The target is a plasmid stabilization protein from Opitutae.

Target sequence: MKVEYHKSFERDLRRVRDQNLLDRVEAVLVELEGSEVLDSIANIKAMKGHPDYFRVRIGGFRLGFKRIGGGVRIIRFLSRGDIYRKFP

Starting nanobody binder, numbered sequentially along the chain: QVQLVESGGGLVQAGGSLRLSCAASGSISIFNVMGWYRQAPGKERELVAAISFVGDTNYADSVKGRFTISRDNAKNTVYLQMNSLKPEDTAVYYCNFAKYWDYYDGTPADTYWGKGTPVTVSS

Computed backbone of the complex, before any changes:
């Protein structure tokens, strides 16, 4: 599916210094690009109260994104606590 | 690990336009910055324009308003539209690929260069 990126995701990524974590984020993005349906994505959940917003668990962090026509827009990469406070 | 193939250079009259393309292949990280550098004879290589994987751009002051960088992430290709060309734009133009972190942290690891494409702007 099409994967778009919001500038807030770029800002969140600049703070990450753990290369293993960055590699896992990239692996999830590759999986999204190669998939036609979100149901196939490991560790995915919808955000409570927000039917078009999802997160994928990556260790202590969450990759937050929005379902859009023909794909997704990647918006945030935050700690578990932060994502539920700041995302959507 | 990354191969870069430039095209679109050549000879053009002052005031004319050229469009450079550079396709990246190999082990392509999603988190990258692609760009164009140029080197005129007897001068140091200088940044012309760069574009990140999210489309954030950086231009040399000498080309702002005349050159436009763009990218197609699906094709791993970066473009440089060069308008209102001047004789001082005459140089070999090099495509550049860097991992996003290496670009912003100043670390030289995993930086790749094309062979270069000559651009000559005649008066």
């Amino acid at each position: 599916m099409k994967v778009e990126y919001h500038k807030s995701f770029e800002r969140d990524l600049r703070r990450v210094r753990d290369q293993n974590l960055l590699d896992r984020v990239e692996a999830v993005l590759v999986e999204l690009e190669g998939s036609e349906v979100l149901d196939s994505i490991a560790n995915i959940k919808a955000m409570k109260g927000h039917p078009d917003y999802f997160r994928v668990r990556i260790g202590g962090f969450r990759l937050g994104f929005k379902r859009i026509g023909g794909g997704v827009r990647i918006i945030r990469f935050l700690s578990r606590g932060d994502i539920y406070r700041k995302f959507p | 690990q990354v191969q870069l193939v430039e095209s679109g250079g050549g000879l053009v009259q002052a005031g004319g336009s050229l469009r450079l393309s550079c396709a990246a292949s190999g082990s392509i990280s999603i988190f990258n910055v692609m760009g164009w550098y140029r080197q005129a004879p007897g001068k140091e290589r200088e940044l012309v324009a760069a574009i990140s994987f999210v489309g954030d751009t950086n231009y040399a002051d000498s080309v702002k308003g005349r050159f436009t960088i763009s990218r197609d992430n699906a094709k791993n290709t970066v473009y440089l539209q060069m308008n209102s060309l001047k004789p001082e734009d005459t140089a070999v133009y090099y495509c550049n690929f860097a991992k996003y972190w290496d670009y912003y942290d100043g670390t030289p690891a995993d930086t790749y260069w094309g062979k270069g494409t000559p651009v000559t702007v005649s008066s």

Nothing here is measured: all structures and effects on binding are computed predictions.

The first mutant carries F31Y, V54A, Y100F and D105G. Binder Phe31 lies against target Phe9, Leu13, Glu26 and Leu29, and Val54 against target Tyr5 and Glu10. Tyr100 hydrogen-bonds to target Glu10 and Arg14, while Asp105 has no stable partner. These replacements would probably compromise binding. The mutant cannot be placed reliably, but a hydroxyl among hydrophobic residues at 31, or a smaller side chain at 54, could be responsible.

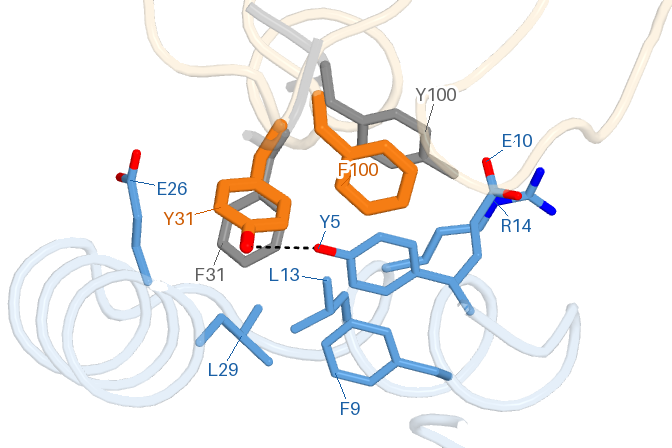
F31Y and Y100F (old side chains gray, new orange) near target Phe9, Glu10, Leu13 and Arg14 (blue). Dashes in these pictures mark polar contacts in a single prediction; only those that persist from model to model count as bonds in the text.

S29E, D56Q, Y100E and Y104S alter the binder's Tyr100, Ser29's hydrogen bond to target Glu26, Asp56's salt bridge to target Lys7, and Tyr104's contact with target Arg14. Predicted affinity turns out much lower. No dependable pose emerges, plausibly because two rings are lost and the new glutamates face acidic target residues.

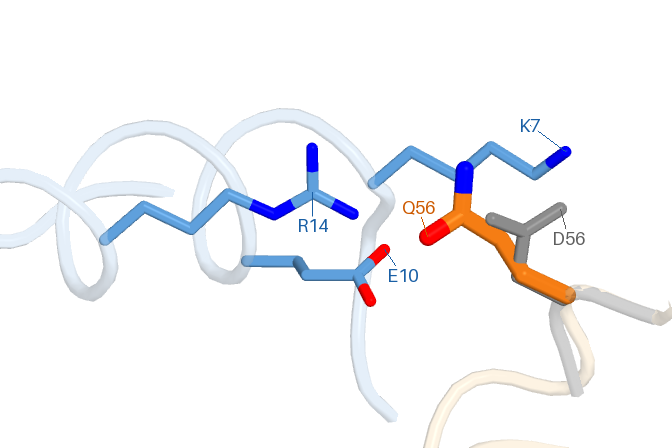
D56Q laid onto the earlier pose, with target Lys7, Glu10 and Arg14.

S29T and S52H replace binder serines that hydrogen-bond to target Glu26 and Glu10, respectively. Put simply, the binder is predicted to stick less tightly. Its placement is uncertain, though histidine may be too bulky beside target Glu10.

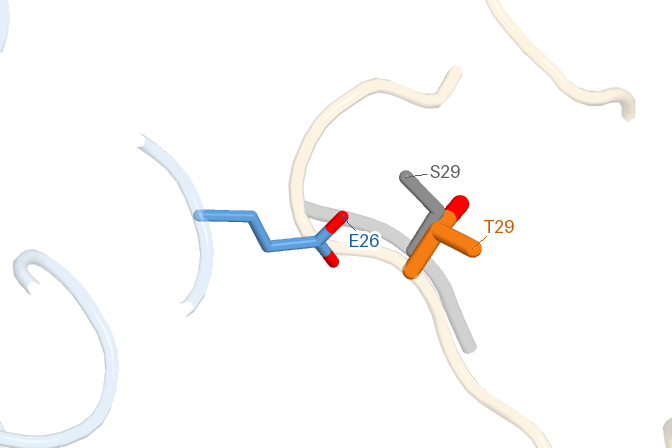
S29T beside target Glu26.

I28L, S29R, F31V and D56E change Ile28, which grazes target Glu26, along with the binder's Ser29, Phe31 and Asp56. They are expected to leave affinity roughly intact. Arg29 forms a salt bridge with target Asp23, and Glu56 retains one with target Lys7. Val31 gives up the ring's contacts but makes a backbone hydrogen bond to target Glu26. Gains and losses may cancel, and the starting sequence remains the working design.

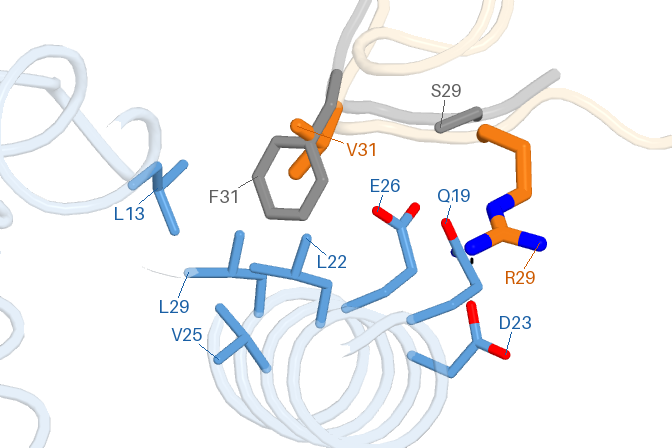
F31V and S29R near target Leu13, Asp23, Glu26 and Leu29.

S52T, V54I and Y100F modify three binder residues that contact target Glu10. The predicted verdict is stabilizing, and this mutant becomes the working design. Thr52 preserves the hydrogen bond, Ile54 additionally reaches target Lys7, and Phe100 loses its hydrogen bonds but adds contact with target Leu13. Fuller nonpolar packing is a likely explanation, although no single replacement can be credited.

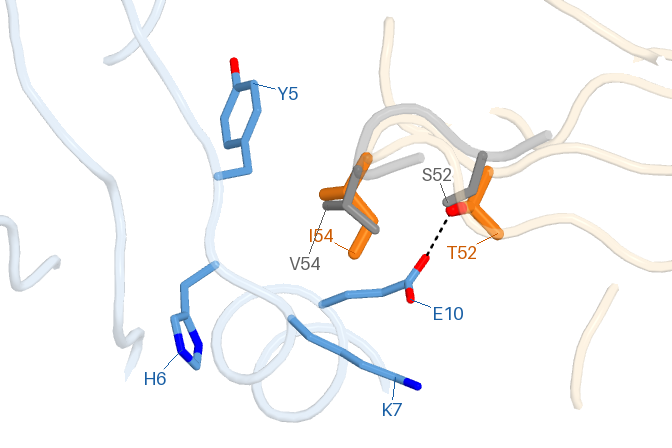
V54I and S52T near target Tyr5, Lys7 and Glu10.

S29Y, F31S, F100K and Y104G replace binder Ser29, bonded to target Glu26, and three rings that together cover target Phe9, Leu13, Arg14 and Leu29. They are likely to compromise binding severely. The pose is unresolved, but serine, lysine and glycine presumably cover this surface poorly.

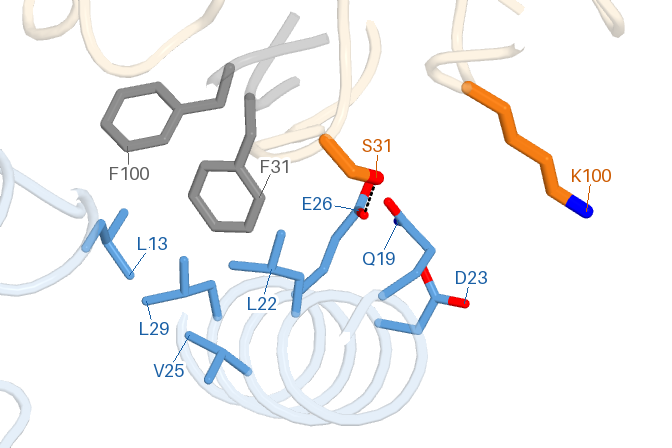
F31S and F100K near target Leu13, Leu22, Glu26 and Leu29.

The next mutant combines F53R, D56Q, F100L and W101L. Binder Phe53 rests on target Tyr5, Phe9, Glu10 and Leu13, Asp56 and Phe100 also adjoin target Glu10, and Trp101 meets target Arg17, Gln19 and Leu22. Computed affinity falls sharply. No convincing complex forms, perhaps because arginine puts a charge on a hydrophobic patch.

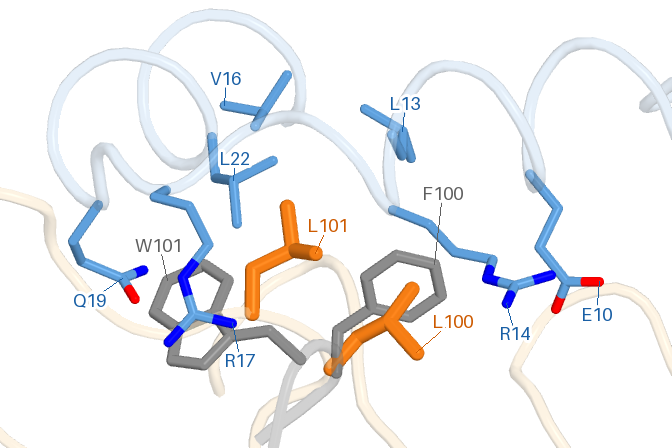
W101L and F100L laid onto the earlier pose, with target Leu13, Arg14, Arg17 and Leu22.

I54V, K99S, Y103F and D105E alter binder Ile54, against target Tyr5, Lys7 and Glu10; Lys99, brushing target Gln19; Tyr103, without a partner; and Asp105, now paired with target Arg17. In short, the modelled hold weakens. Glu105 keeps the salt bridge, but Val54 loses target Lys7 and Ser99 has no lasting contact, so shortening these two may be the cost.

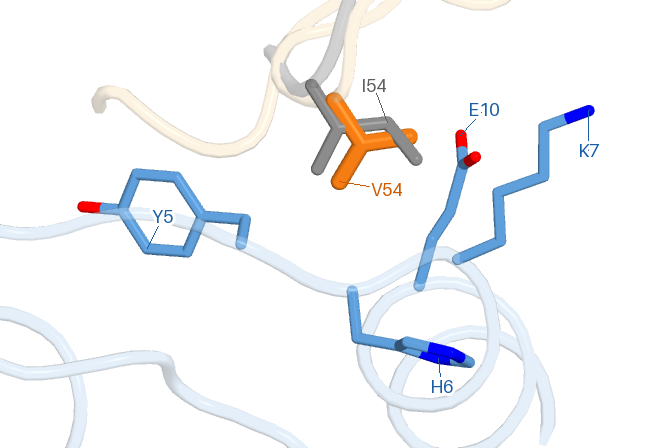
I54V near target Tyr5, Lys7 and Glu10.

S29T and I54W revisit the binder's serine at target Glu26 and isoleucine at target Tyr5. The pair is expected to lower affinity greatly. No pose is trustworthy, but tryptophan may overfill the space at 54.

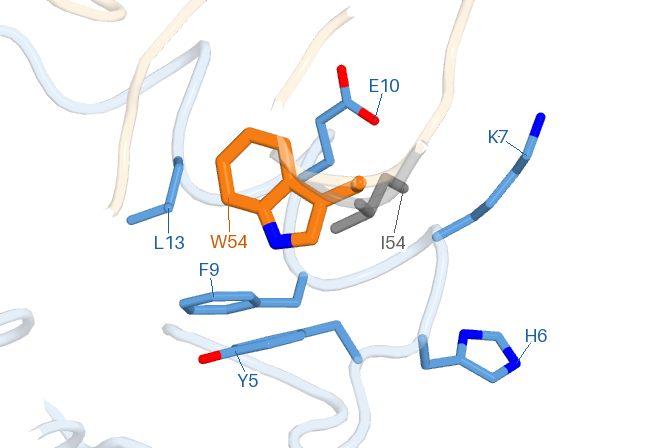
I54W near target Tyr5, Lys7 and Glu10.

S29E, F31V and F53P replace that same serine and the two binder rings sharing target Phe9 and Leu13. The mutant is computed to be strongly destabilizing for binding. Its position is undetermined; shrinking both rings probably uncovers the patch, and proline may distort CDR2.

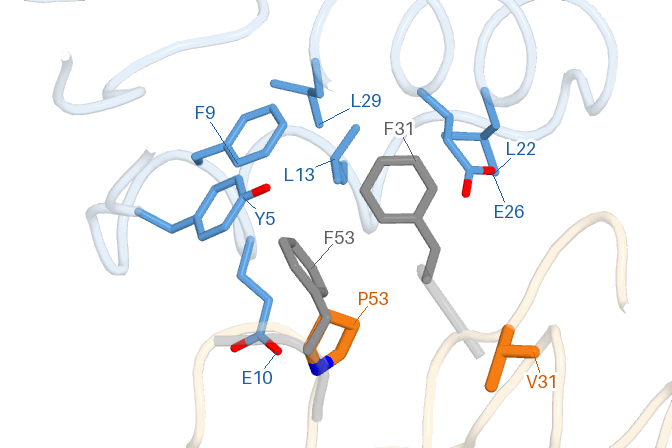
F31V and F53P laid onto the earlier pose, with target Tyr5, Phe9, Leu13 and Leu29.

I28Q, S29G, F53L and F100I change two binder residues beside target Glu26 and two rings against target Leu13. Binding would probably suffer badly. The model finds no settled arrangement, which suggests that aliphatic side chains may not substitute for both rings.

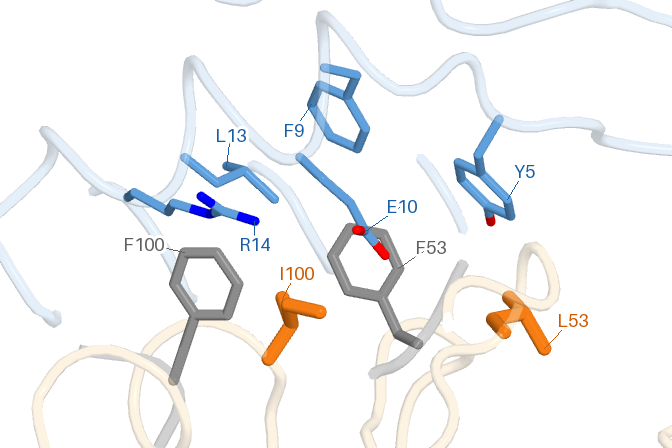
F53L and F100I near target Tyr5, Phe9, Leu13 and Arg14.

F31I, D56S, N58D and W101G affect binder Phe31, on the hydrophobic patch; Asp56, near the like-charged target Glu10; Asn58, without a partner; and Trp101, against target Arg17, Gln19 and Leu22. Predicted affinity comes out higher, making this the working design. Ile31 contacts target Leu13, Val25 and Leu29 and bonds through its backbone to target Glu26. Ser56 trades repulsion for a hydrogen bond to target Glu10. Gly101's backbone bonds to target Gln19, and Lys99 gains a salt bridge with target Asp23. Together these seem to outweigh the losses, which include Ser29's hydrogen bond.

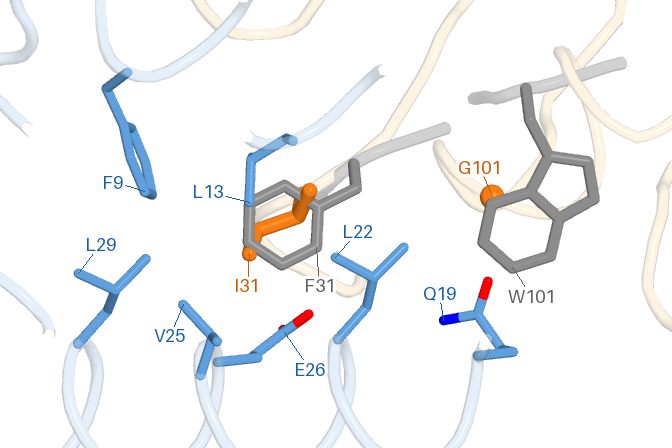
F31I and W101G near target Leu13, Gln19, Val25 and Leu29.

S29A, F100R, G101N and Y104R replace binder Ser29, now only skimming target Glu26; Gly101, bonded to target Gln19; and Phe100 and Tyr104, both against target Arg14. Simply stated, the predicted grip loosens. Neither arginine finds a stable partner, possibly because target Arg14 repels them, and Asn101 loses the backbone bond.

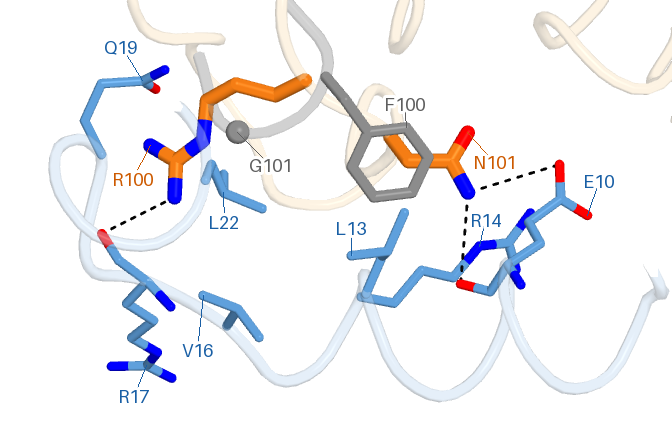
F100R and G101N near target Leu13, Arg14 and Gln19.

I31N and T52V change binder Ile31, against target Leu13, Val25 and Leu29, and Thr52, bonded to target Glu10. They are expected to reduce affinity substantially. The pose is unreliable, but each reverses a seemingly useful property: 31 becomes polar, and 52 loses its hydroxyl.

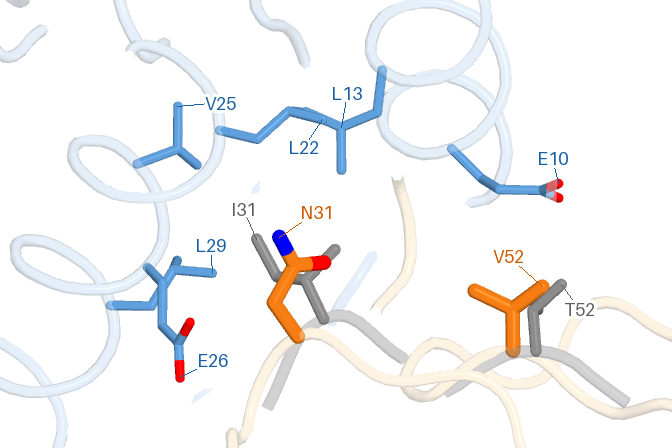
I31N and T52V near target Glu10, Leu13, Val25 and Leu29.

F53E and D102S replace binder Phe53, on target Tyr5, Phe9 and Leu13, and Asp102, lightly touching target Gln19. The computed verdict is strongly destabilizing. Glu53 holds no contact, and although Ser102 still grazes target Gln19, binder Lys99 and Gly101 lose it. A carboxylate probably suits the hydrophobic patch poorly.

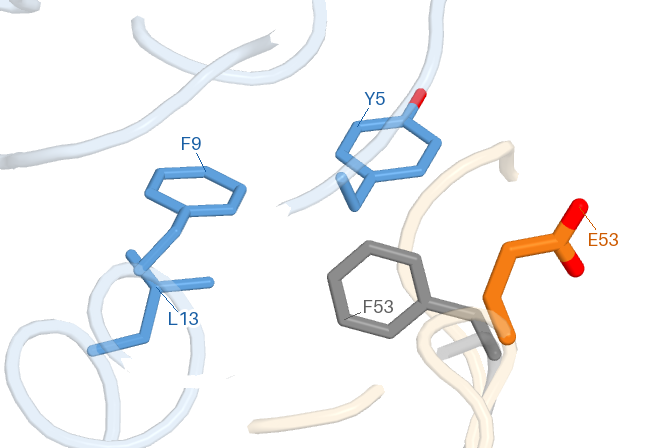
F53E near target Tyr5, Phe9 and Leu13.

I30M and F100D alter binder Ile30, against target Glu26 and Leu29, and Phe100, against target Glu10, Leu13 and Arg14. Binding would likely be much impaired. No clear pose results, perhaps because aspartate removes a ring and brings negative charge toward target Glu10.

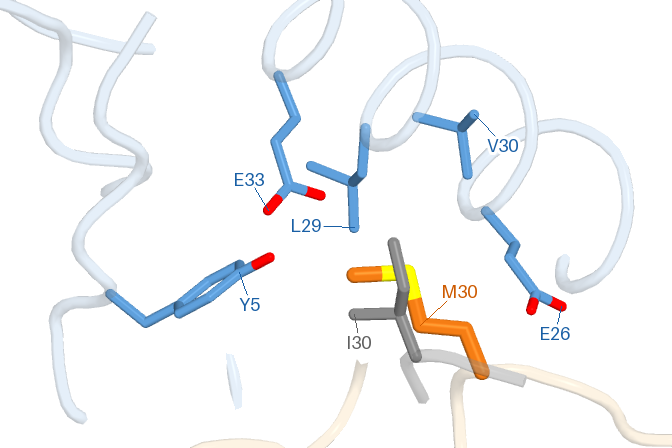
I30M near target Glu26, Leu29 and Val30.

I30R, F53W and F100G change those two positions and the binder ring on target Tyr5, Phe9 and Leu13. Modelled affinity proves far lower. Arg30 leaves target Leu29 but pairs with target Glu33, and Trp53 keeps the old ring's partners. Gly100 merely brushes target Leu22, and hydrogen bonds to target Gln19 and Arg14 disappear, so losing Phe100 is the likeliest cause.

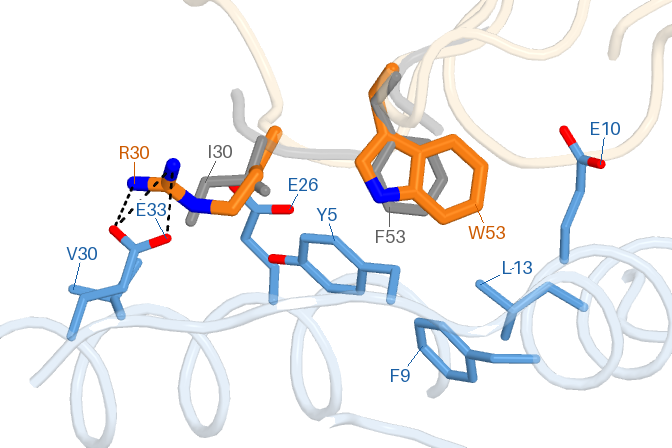
I30R and F53W near target Tyr5, Phe9, Glu26 and Glu33.

I30N, F53V, F100M and D102Q replace the same three hydrophobic binder residues and the aspartate beside target Gln19. Put plainly, the binder is predicted to stick far less tightly. It cannot be positioned with confidence, presumably because too much nonpolar contact is removed.

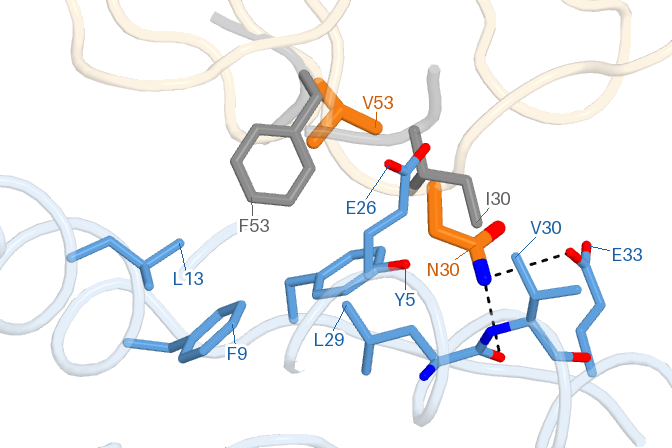
I30N and F53V near target Tyr5, Phe9, Leu13 and Leu29.

T107S and D110G change two residues in the binder's CDR3 that have no lasting target contact. They are expected to raise affinity and are carried forward. Neither new residue gains a partner, but binder Phe100 now reaches target Leu22, and Asp102 sits against target Gln19. The loop may settle differently, although direct contacts do not explain the effect.

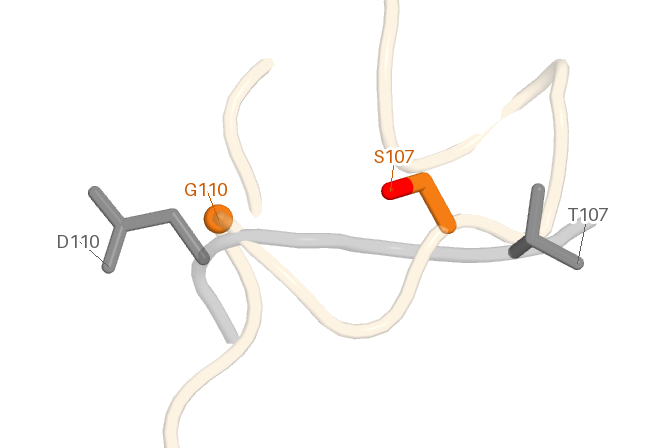
T107S and D110G, with no target residue close enough to be drawn.

This mutant is the best overall, with a confidently modelled interface and much stronger predicted binding than the start. It carries F31I, S52T, V54I, D56S, N58D, Y100F, W101G, T107S and D110G.

Final sequence: QVQLVESGGGLVQAGGSLRLSCAASGSISIINVMGWYRQAPGKERELVAAITFIGSTDYADSVKGRFTISRDNAKNTVYLQMNSLKPEDTAVYYCNFAKFGDYYDGSPAGTYWGKGTPVTVSS

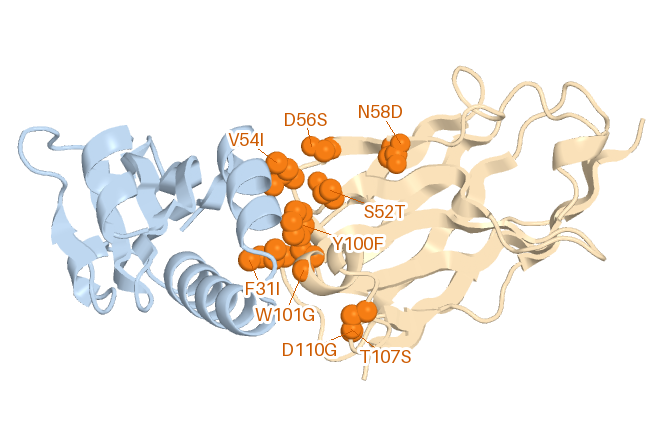
The final complex, with the target pale blue, the binder pale orange and side chains differing from the start as orange spheres.

The predictions favor a binder that covers the target's hydrophobic surface at Tyr5, Phe9, Leu13, Leu22, Val25 and Leu29, using phenylalanines at 53 and 100 and isoleucines at 30, 31 and 54. Around this core, they favor small hydroxyl side chains at 52 and 56 for target Glu10, lysine at 99 for target Asp23, and tyrosine at 104 against target Arg14. Backbone hydrogen bonds complete the interface, from 30 and 31 to target Glu26 and from Gly101 and Asp102 to target Gln19.

They disfavor charged or small residues at 53 and 100, polar residues at 31, very bulky ones at 52 and 54, and positive charge facing target Arg14. Because every mutant combines replacements, these preferences remain inferences from groups of changes.